The target is the Sporulation initiation factor Spo0A C-terminal domain-containing protein from Bacillota.

Target sequence: MNHIYELPLALGIHATYKGYHFLVMALELTLEDDDRLLYVTKNLYPTVAHHYHTTIECVDRNLRTVVRNCWNSDQRNLLQNIASYPLKSCPTVTEFIDILHWHLRKKGF

Starting nanobody, numbered sequentially along the chain: QVQLVESGGGLVQAGGSLRLSCAASGSISSRSRWGWYRQAPGKQRELVAAITGAGIIYYADSVKGRFTLSRDNAKNTVYLQMNSLKPEDTAVYYCNVISRGEYWGQGTQVTVSS

The predicted pose of the binder on its target:
Amino acid sequence: MNHIYELPLALGIHATYKGYHFLVMALELTLEDDDRLLYVTKNLYPTVAHHYHTTIECVDRNLRTVVRNCWNSDQRNLLQNIASYPLKSCPTVTEFIDILHWHLRKKGF
Amino acid sequence: QVQLVESGGGLVQAGGSLRLSCAASGSISSRSRWGWYRQAPGKQRELVAAITGAGIIYYADSVKGRFTLSRDNAKNTVYLQMNSLKPEDTAVYYCNVISRGEYWGQGTQVTVSS
């Protein structure tokens, strides 16, 4: 079972990374309101940045880092499997969150 | 809670066009992920086109440039415009939506004669 907290870990995103915690909160926010997927920089990043007492730029940078690390790891195959469509290159942060969000929604979250 | 109804399938000559519709009943998110899949006899179901919650649109290589996916959120409906149809496009076409849960239509037959 891929819970909100476990799915990023399965993708090789360790809980010691700031990006892990940013990603988990981003997913929690989108699971409360799917419309937050539309413009993540405008609709997610400010809330995450405020909660962690940091900047939008820091949130973006750390999220980009964990996405790229996942893409460059053995866990790329898991990401491909859950995406429900072929990924031809490293996804953007928006695409990555979208993939994980709908995987969780498919599981009933 | 959600039912999907496909329509618009049928028999068409090669080179022709069809427009498939899939309407959802019940409450679905405007950010739901929609997909069209197809399955030809003896083959595995394949994804033809999808639109994600973030608005990313995917097309299978075999249909790029010929098929166009669109979404009308006000009507809870997606469309698949299929142009320049080929006999290899013959299949049952299934609509899929992921909202709170995953839902499938019953399928609509598309037959392209040579």
């Amino acid at each position: 079972m891929n819970h909100i907290y476990e799915l990023p870990l399965a993708l090789g995103i360790h809980a010691t990374y700031k990006g892990y915690h940013f990603l988990v909160m981003a997913l929690e926010l989108t699971l409360e309101d799917d419309d937050r997927l539309l413009y993540v920089t405008k609709n997610l990043y400010p809330t995450v940045a405020h909660h962690y007492h940091t900047t939008i730029e820091c949130v973006d940078r750390n999220l980009r880092t964990v996405v790229r690390n996942c893409w460059n790891s053995d866990q790329r195959n898991l990401l491909q499997n859950i995406a429900s469509y072929p990924l031809k290159s490293c996804p953007t942060v928006t695409e990555f969150i979208d993939i994980l969000h709908w995987h969780l929604r498919k599981k009933g979250f | 809670q959600v039912q999907l109804v496909e329509s618009g399938g049928g028999l068409v000559q090669a080179g022709g066009s069809l427009r498939l519709s899939c309407a959802a009943s019940g409450s679905i998110s405007s950010r739901s992920r929609w997909g069209w899949y197809r399955q030809a006899p003896g083959k595995q179901r394949e994804l033809v086109a999808a639109i994600t919650g973030a608005g990313i649109i995917y097309y299978a290589d075999s249909v790029k440039g010929r098929f166009t996916l669109s979404r009308d959120n006000a009507k809870n409906t997606v469309y698949l415009q299929m142009n320049s149809l080929k006999p290899e496009d013959t299949a049952v076409y299934y609509c899929n939506v992921i909202s709170r849960g995953e839902y499938w239509g019953q399928g609509t037959q598309v037959t392209v004669s040579s």

Every verdict on binding is computed from a predicted structure of the interface, not measured.

## Variant 1: Y58H

Y58, in the binder's CDR2, rests against the target's Y85 and P86. With histidine there, the nanobody is predicted to bind worse, and the starting design remains the incumbent. No reliable placement emerges, so we can only infer that the smaller, more polar ring covers this target loop less well.

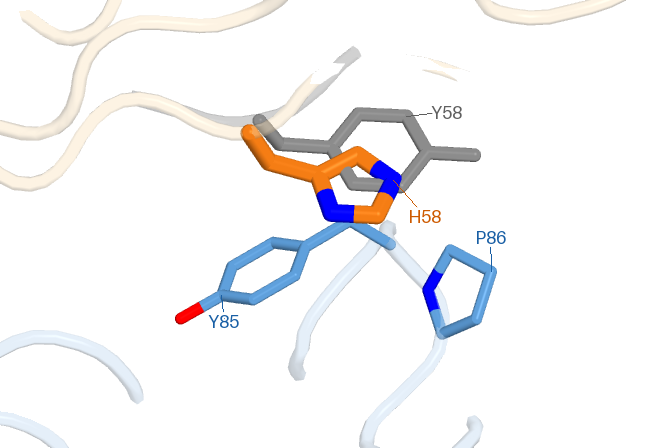
Y58H beside target Y85 and P86, with the old side chain gray, the new one orange and target residues blue. These views use one predicted model apiece and draw its polar contacts as dashes; only those that persist from model to model count as bonds in the text.

## Variant 2: R31S/G101Y

R31 in CDR1 lies against target D34, D35 and L38, while G101 in CDR3 shares a backbone-to-backbone hydrogen bond with target R105. The pair is predicted to be very damaging and is dropped. The binding mode becomes uncertain. Removing a positive charge beside two aspartates could be responsible, as could restricting the glycine's backbone.

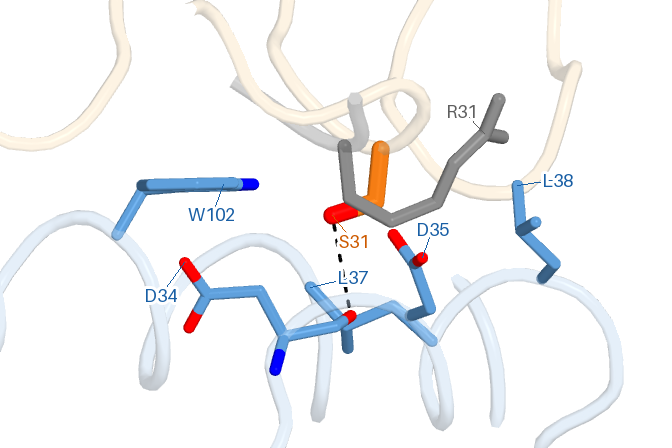
R31S with target D34, D35, L37, L38 and W102.

## Variant 3: S30P/Y58A

The binder's S30 hydrogen-bonds to target D35, and Y58 covers target Y85 and P86. Predicted binding is much worse, so the incumbent stays. There is no trustworthy complex to inspect, but proline removes a hydroxyl and alanine a ring, and either loss could matter.

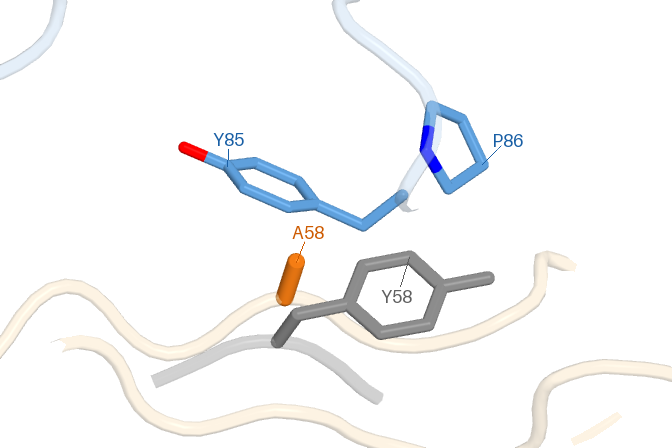
Y58A beside target Y85 and P86.

## Variant 4: Y58A/S99G

The same truncation over target Y85 and P86 now comes with a change at S99 in CDR3, which only grazes target W102 and R105. This too is predicted to be severely damaging and is discarded, with no dependable structure. The shared Y58A is the natural suspect, though neither variant isolates it.

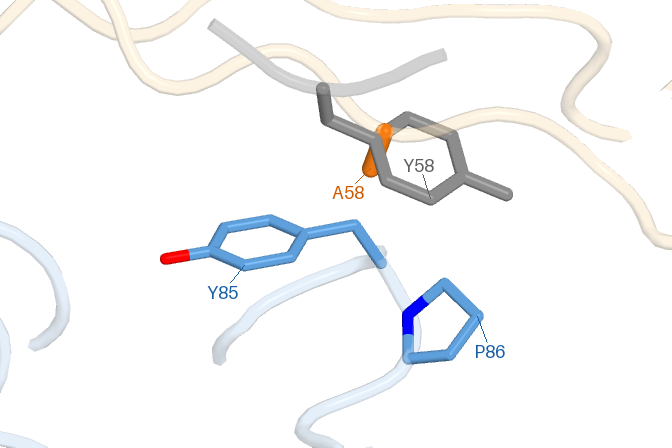
Y58A, again with target Y85 and P86.

## Variant 5: R33W/G53N/S99R

The binder's R33 hydrogen-bonds to target S84, G53 brushes target D98 and W102, and S99 brushes W102 and R105. The combination is predicted to be tolerated, without displacing the incumbent.

W33 lies against target S84 and W102, N53 hydrogen-bonds to D35, and R99 brings a positive charge near R105. Elsewhere, the binder's S29 and T52 lose their hydrogen bonds to target D34 and D98. Gains and losses plausibly cancel.

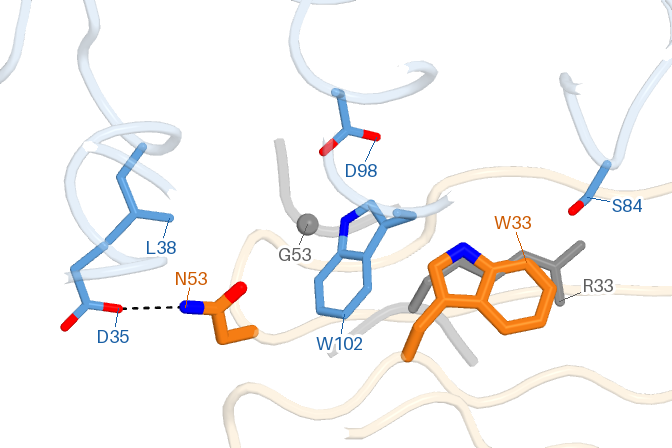
R33W and G53N among target D35, L38, S84, D98 and W102.

## Variant 6: R100V

R100 in CDR3 leans on target R105, putting two positive charges together. Valine leaves predicted binding essentially unchanged and is not adopted. It touches target R105 and G108 without the repulsion, which suggests that the charge pairing costs little in this design.

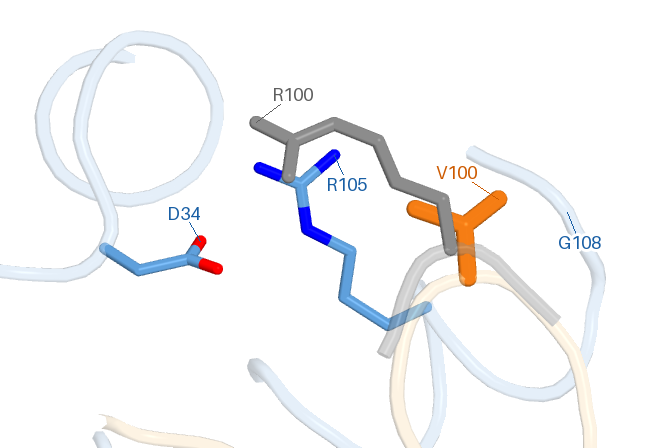
R100V with target D34, R105 and G108.

## Variant 7: I98P

I98 in CDR3 sits against W102 and K106 on a target helix. Proline is predicted to be highly damaging and is rejected. The nanobody no longer has a well-defined position. Proline offers less hydrophobic reach and constrains the backbone, so lost packing and a distorted CDR3 are both plausible causes.

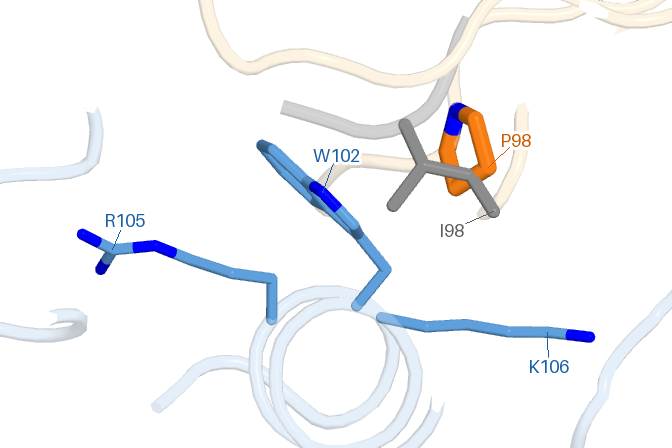
I98P laid onto the earlier design's pose, with target W102, R105 and K106.

## Variant 8: S30T/G53S/Y58K

In the incumbent, S30 bonds to target D35, G53 skims D98 and W102, and Y58 covers Y85 and P86. The variant is predicted to bind far worse and is set aside. Its geometry is unresolved. A flexible, charged lysine may be a poor substitute for the ring, but the three effects cannot be separated.

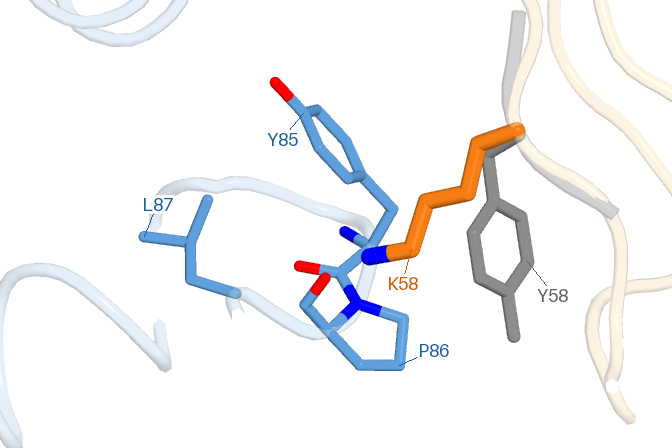
Y58K laid onto the earlier design's pose, with target Y85, P86 and L87.

## Variant 9: R33N

R33 in CDR1 hydrogen-bonds to both the side chain and backbone of target S84. Asparagine is predicted to be neutral, and the starting design stays. N33 still bonds to S84 and also meets target W102. The binder's I98 gains contact with target R105, while A54 loses its backbone bond to D98. Arginine's charge appears dispensable here.

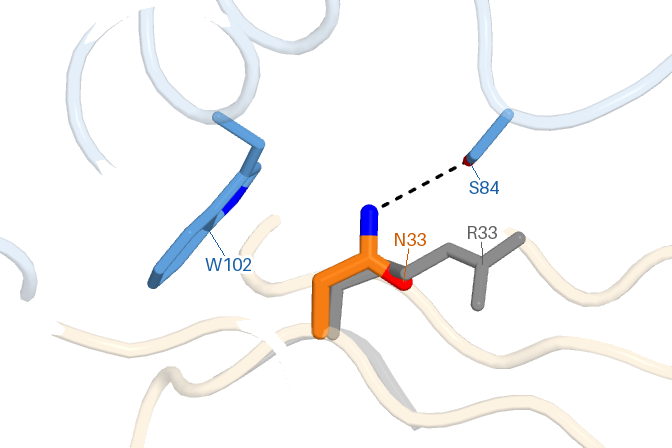
R33N with target S84 and W102.

## Variant 10: S29I/S30G/S32P

Of these CDR1 serines, S29 hydrogen-bonds to target D34, S30 bonds to D35, and S32 lightly touches W102. Together the changes are predicted to be advantageous, and all three enter the new incumbent.

I29 settles against target W102 and R105, G30 has no lasting contact, and P32 remains peripheral. In CDR2, T52 trades packing against target Y85 for D98 and W102, and A54 reaches L37. Added nonpolar contact may outweigh the lost hydrogen bonds, though no single change can take the credit.

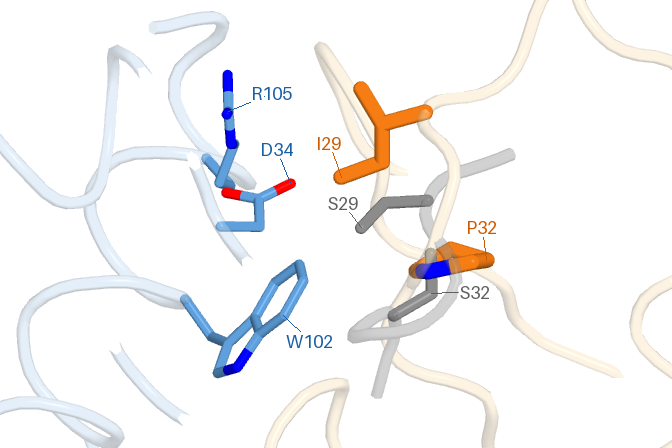
S29I and S32P with target D34, W102 and R105.

## Variant 11: R31K/T52D/R100S

The binder's R31 now forms a salt bridge with target D35 and touches L38. T52 hydrogen-bonds to target D98 and touches W102, and R100, still near R105, bonds to the backbone of F109. Predicted binding falls sharply, and none of the changes is kept. With no credible complex, my best guess is repulsion between the new aspartate and target D98, though either arginine may also be missed.

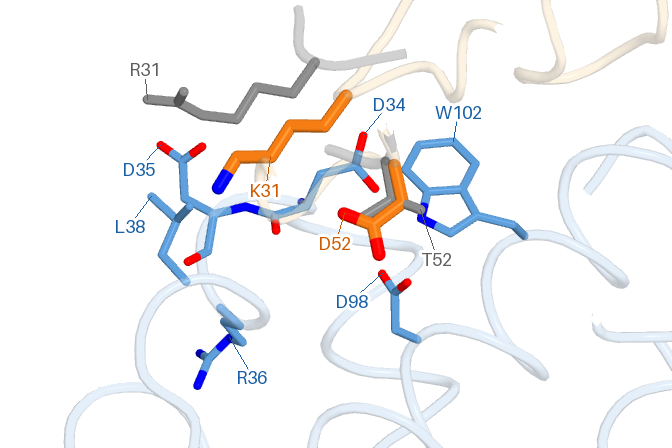
T52D and R31K laid onto the earlier design's pose, with target D34, D35, L38, D98 and W102.

## Variant 12: R100V

This time valine replaces an arginine that lies against target F109 and bonds to its backbone, close to the positive R105. The variant is predicted to bind better and becomes the incumbent. V100 simply rests on target G108. Relief of repulsion may help, but that also applied in variant 6, so the benefit seems to depend on the remodelled CDR1.

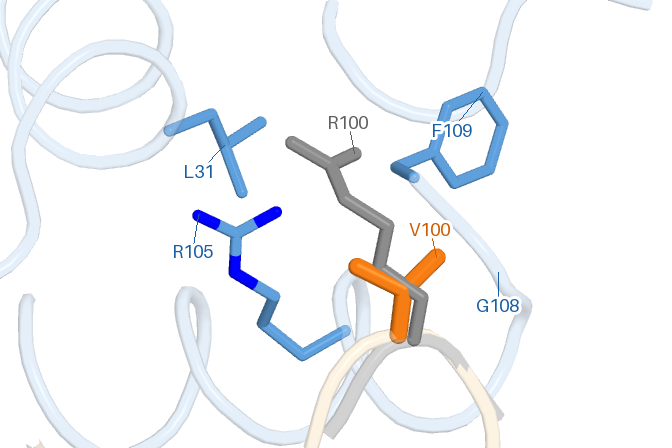
R100V with target L31, R105, G108 and F109.

## Variant 13: R31F

The binder's R31 pairs with target D35 and lies along L38. Phenylalanine is predicted to be strongly damaging, so arginine stays. No convincing arrangement is found. A ring could suit the leucine but cannot form a salt bridge, which suggests that this acidic patch needs arginine's polar end.

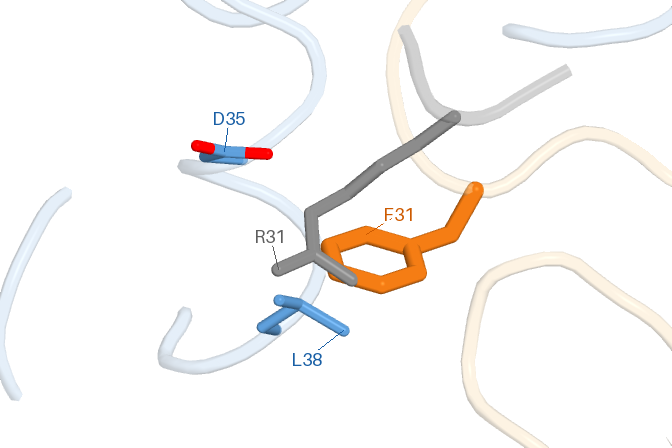
R31F beside target D35 and L38.

## Variant 14: G30S

G30 in CDR1 makes no persistent contact with the target. Restoring serine is predicted to be highly advantageous, and the change is carried forward.

S30 hydrogen-bonds to target D34 and D35, and the backbones of S30 and R31 also bond to D34. The binder's I29 leaves target W102 and lies against D34 and R105. A small hydroxyl group is well suited to these carboxylates and probably anchors the loop. The gain in variant 10 may therefore have come despite S30G.

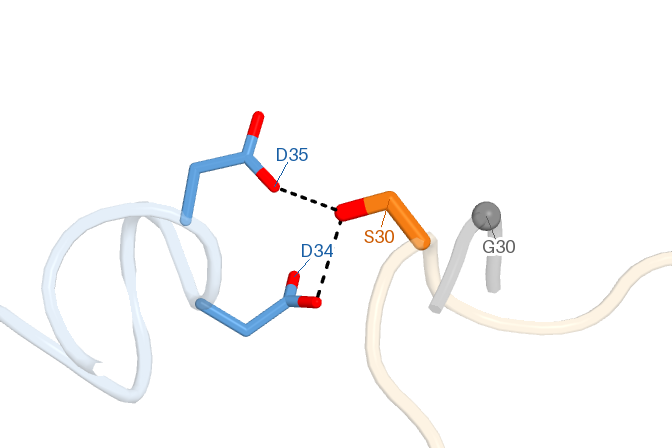
G30S beside target D34 and D35.

## Variant 15: I29S/Y58F

The binder's I29 contacts target D34 and R105, and Y58 still covers Y85 and P86. This variant is predicted to bind much worse and is dropped.

F58 keeps both of tyrosine's partners. S29 hydrogen-bonds to target D34, but the binder's S30 and R31 lose their bonds to it. That points toward the loss of isoleucine, although a role for the tyrosine hydroxyl cannot be excluded.

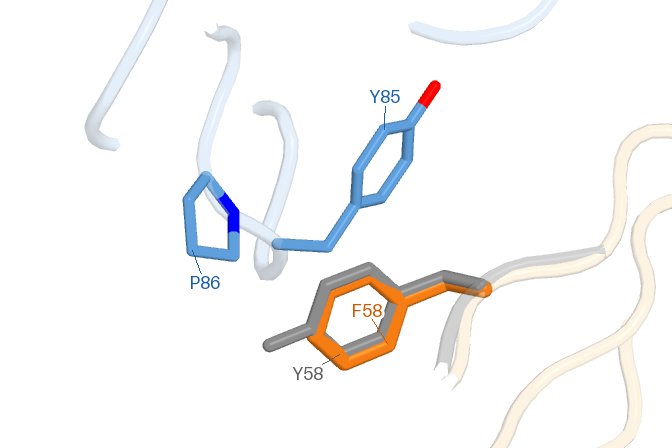
Y58F beside target Y85 and P86.

## Variant 16: R31M/S99L

R31 in CDR1 spans target D34, D35 and L38, with a backbone bond to D34, while S99 in CDR3 hardly reaches target R105. The prediction is for far worse binding, and the incumbent stands. The complex cannot be modelled with confidence. Methionine is long but uncharged, so the result fits a need for R31, though leucine may contribute.

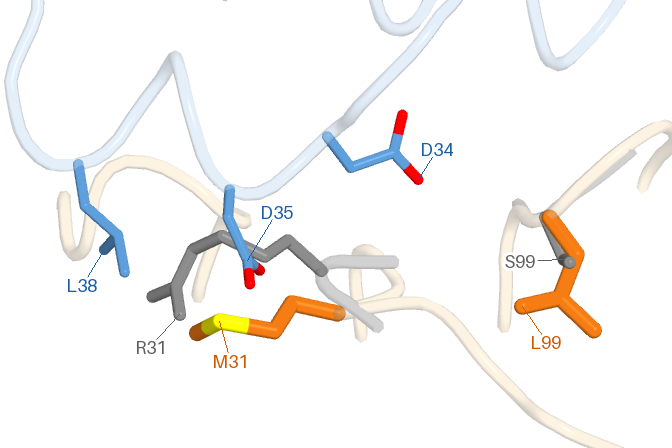
R31M and S99L with target D34, D35 and L38.

## Variant 17: G53K/I56V

In CDR2, G53 makes glancing contact with target L37 and D98, and I56 rests on E95. These changes are predicted to be very damaging and are not kept. No reliable contacts are available to explain why. Lysine may be too long for a site that accepted asparagine, or valine too short to reach E95.

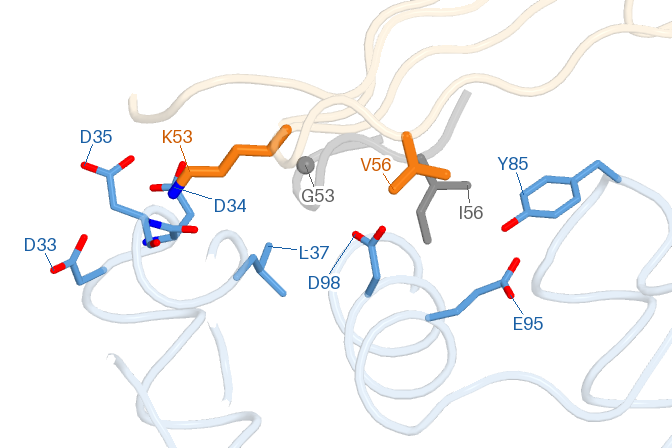
G53K and I56V laid onto the earlier design's pose, with target D35, L37, Y85, E95 and D98.

## Variant 18: R33F/Y58H

The incumbent's R33 bonds to target S84 and touches W102, while Y58 contacts Y85 and P86. The pair is predicted to be advantageous, and both changes are kept.

F33 lies against target S84 and W102, H58 retains only Y85, and the binder's S30 and R31 lose their hydrogen bonds to D34. The contacts alone do not explain the gain. Since Y58H was unfavorable by itself, aromatic packing by F33 is a reasonable guess, but the background has changed since then.

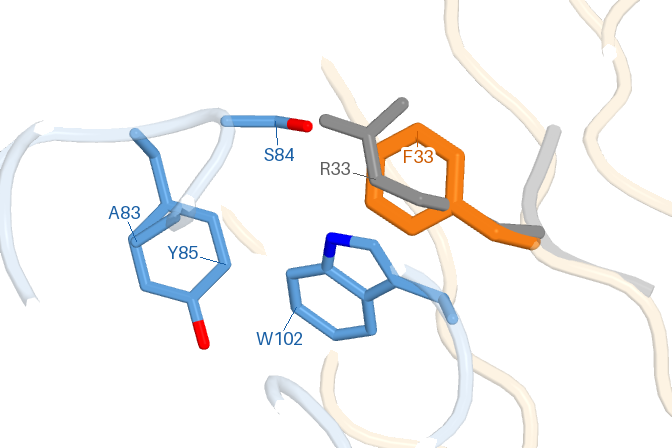
R33F with target A83, S84, Y85 and W102.

## Variant 19: F33W

F33 in CDR1 sits against target S84 and W102. With tryptophan, the nanobody is predicted to bind far worse, so phenylalanine stays.

W33 keeps the same partners and I29 gains target W102, but the binder's L47 loses S84, T52 loses W102, and A54 loses its backbone bond to D98. The larger ring may push its neighbors off the target. Tryptophan was tolerated among other changes in variant 5, so any size limit seems to depend on the surroundings.

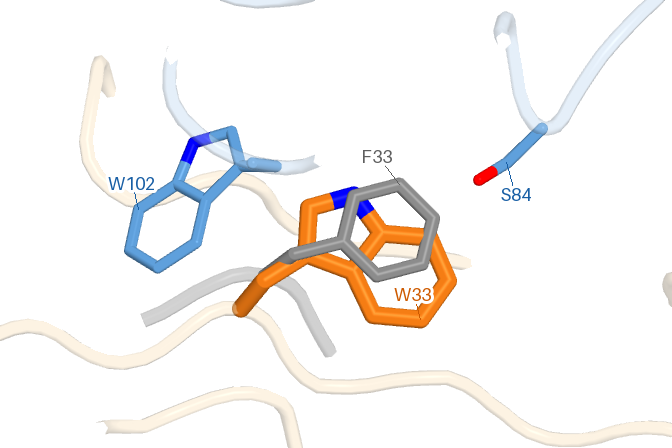
F33W with target S84 and W102.

## The final design

The best design is variant 18, which carries S29I/S32P/R33F/Y58H/R100V and is predicted to bind far better than the start, with a confidently modelled interface.

Final sequence: QVQLVESGGGLVQAGGSLRLSCAASGSIISRPFWGWYRQAPGKQRELVAAITGAGIIHYADSVKGRFTLSRDNAKNTVYLQMNSLKPEDTAVYYCNVISVGEYWGQGTQVTVSS

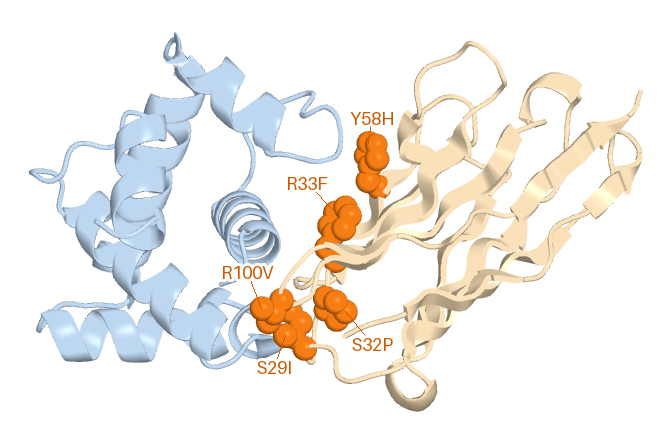
The final complex, with the target pale blue, the binder pale orange and side chains that differ from the start as orange spheres.

## What this target wants

At the target's acidic D34 and D35, the predictions favor a CDR1 with a small hydrogen-bond donor at 30 and arginine at 31, flanked by isoleucine at 29. Around target W102 they favor nonpolar packing from I98 and a moderately sized ring at 33, although I29 and F33 both arrived with other changes. Near target R105 and G108, a small neutral valine at 100 is preferred once CDR1 is remodelled.

In CDR2, the T52 hydroxyl and A54 backbone hydrogen-bond to target D98, I56 meets E95, and a ring at 58 joins framework L47 against Y85. The binder's D61 and E102 form salt bridges with target K88 and K106, though neither was varied, and the G101 backbone bonds to R105.

The predictions argue against replacing R31, putting proline at 98, or enlarging F33 to tryptophan in the final setting. Less directly, because the changes came in groups, they also disfavor a non-aromatic residue at 58, an acid at 52 and lysine at 53.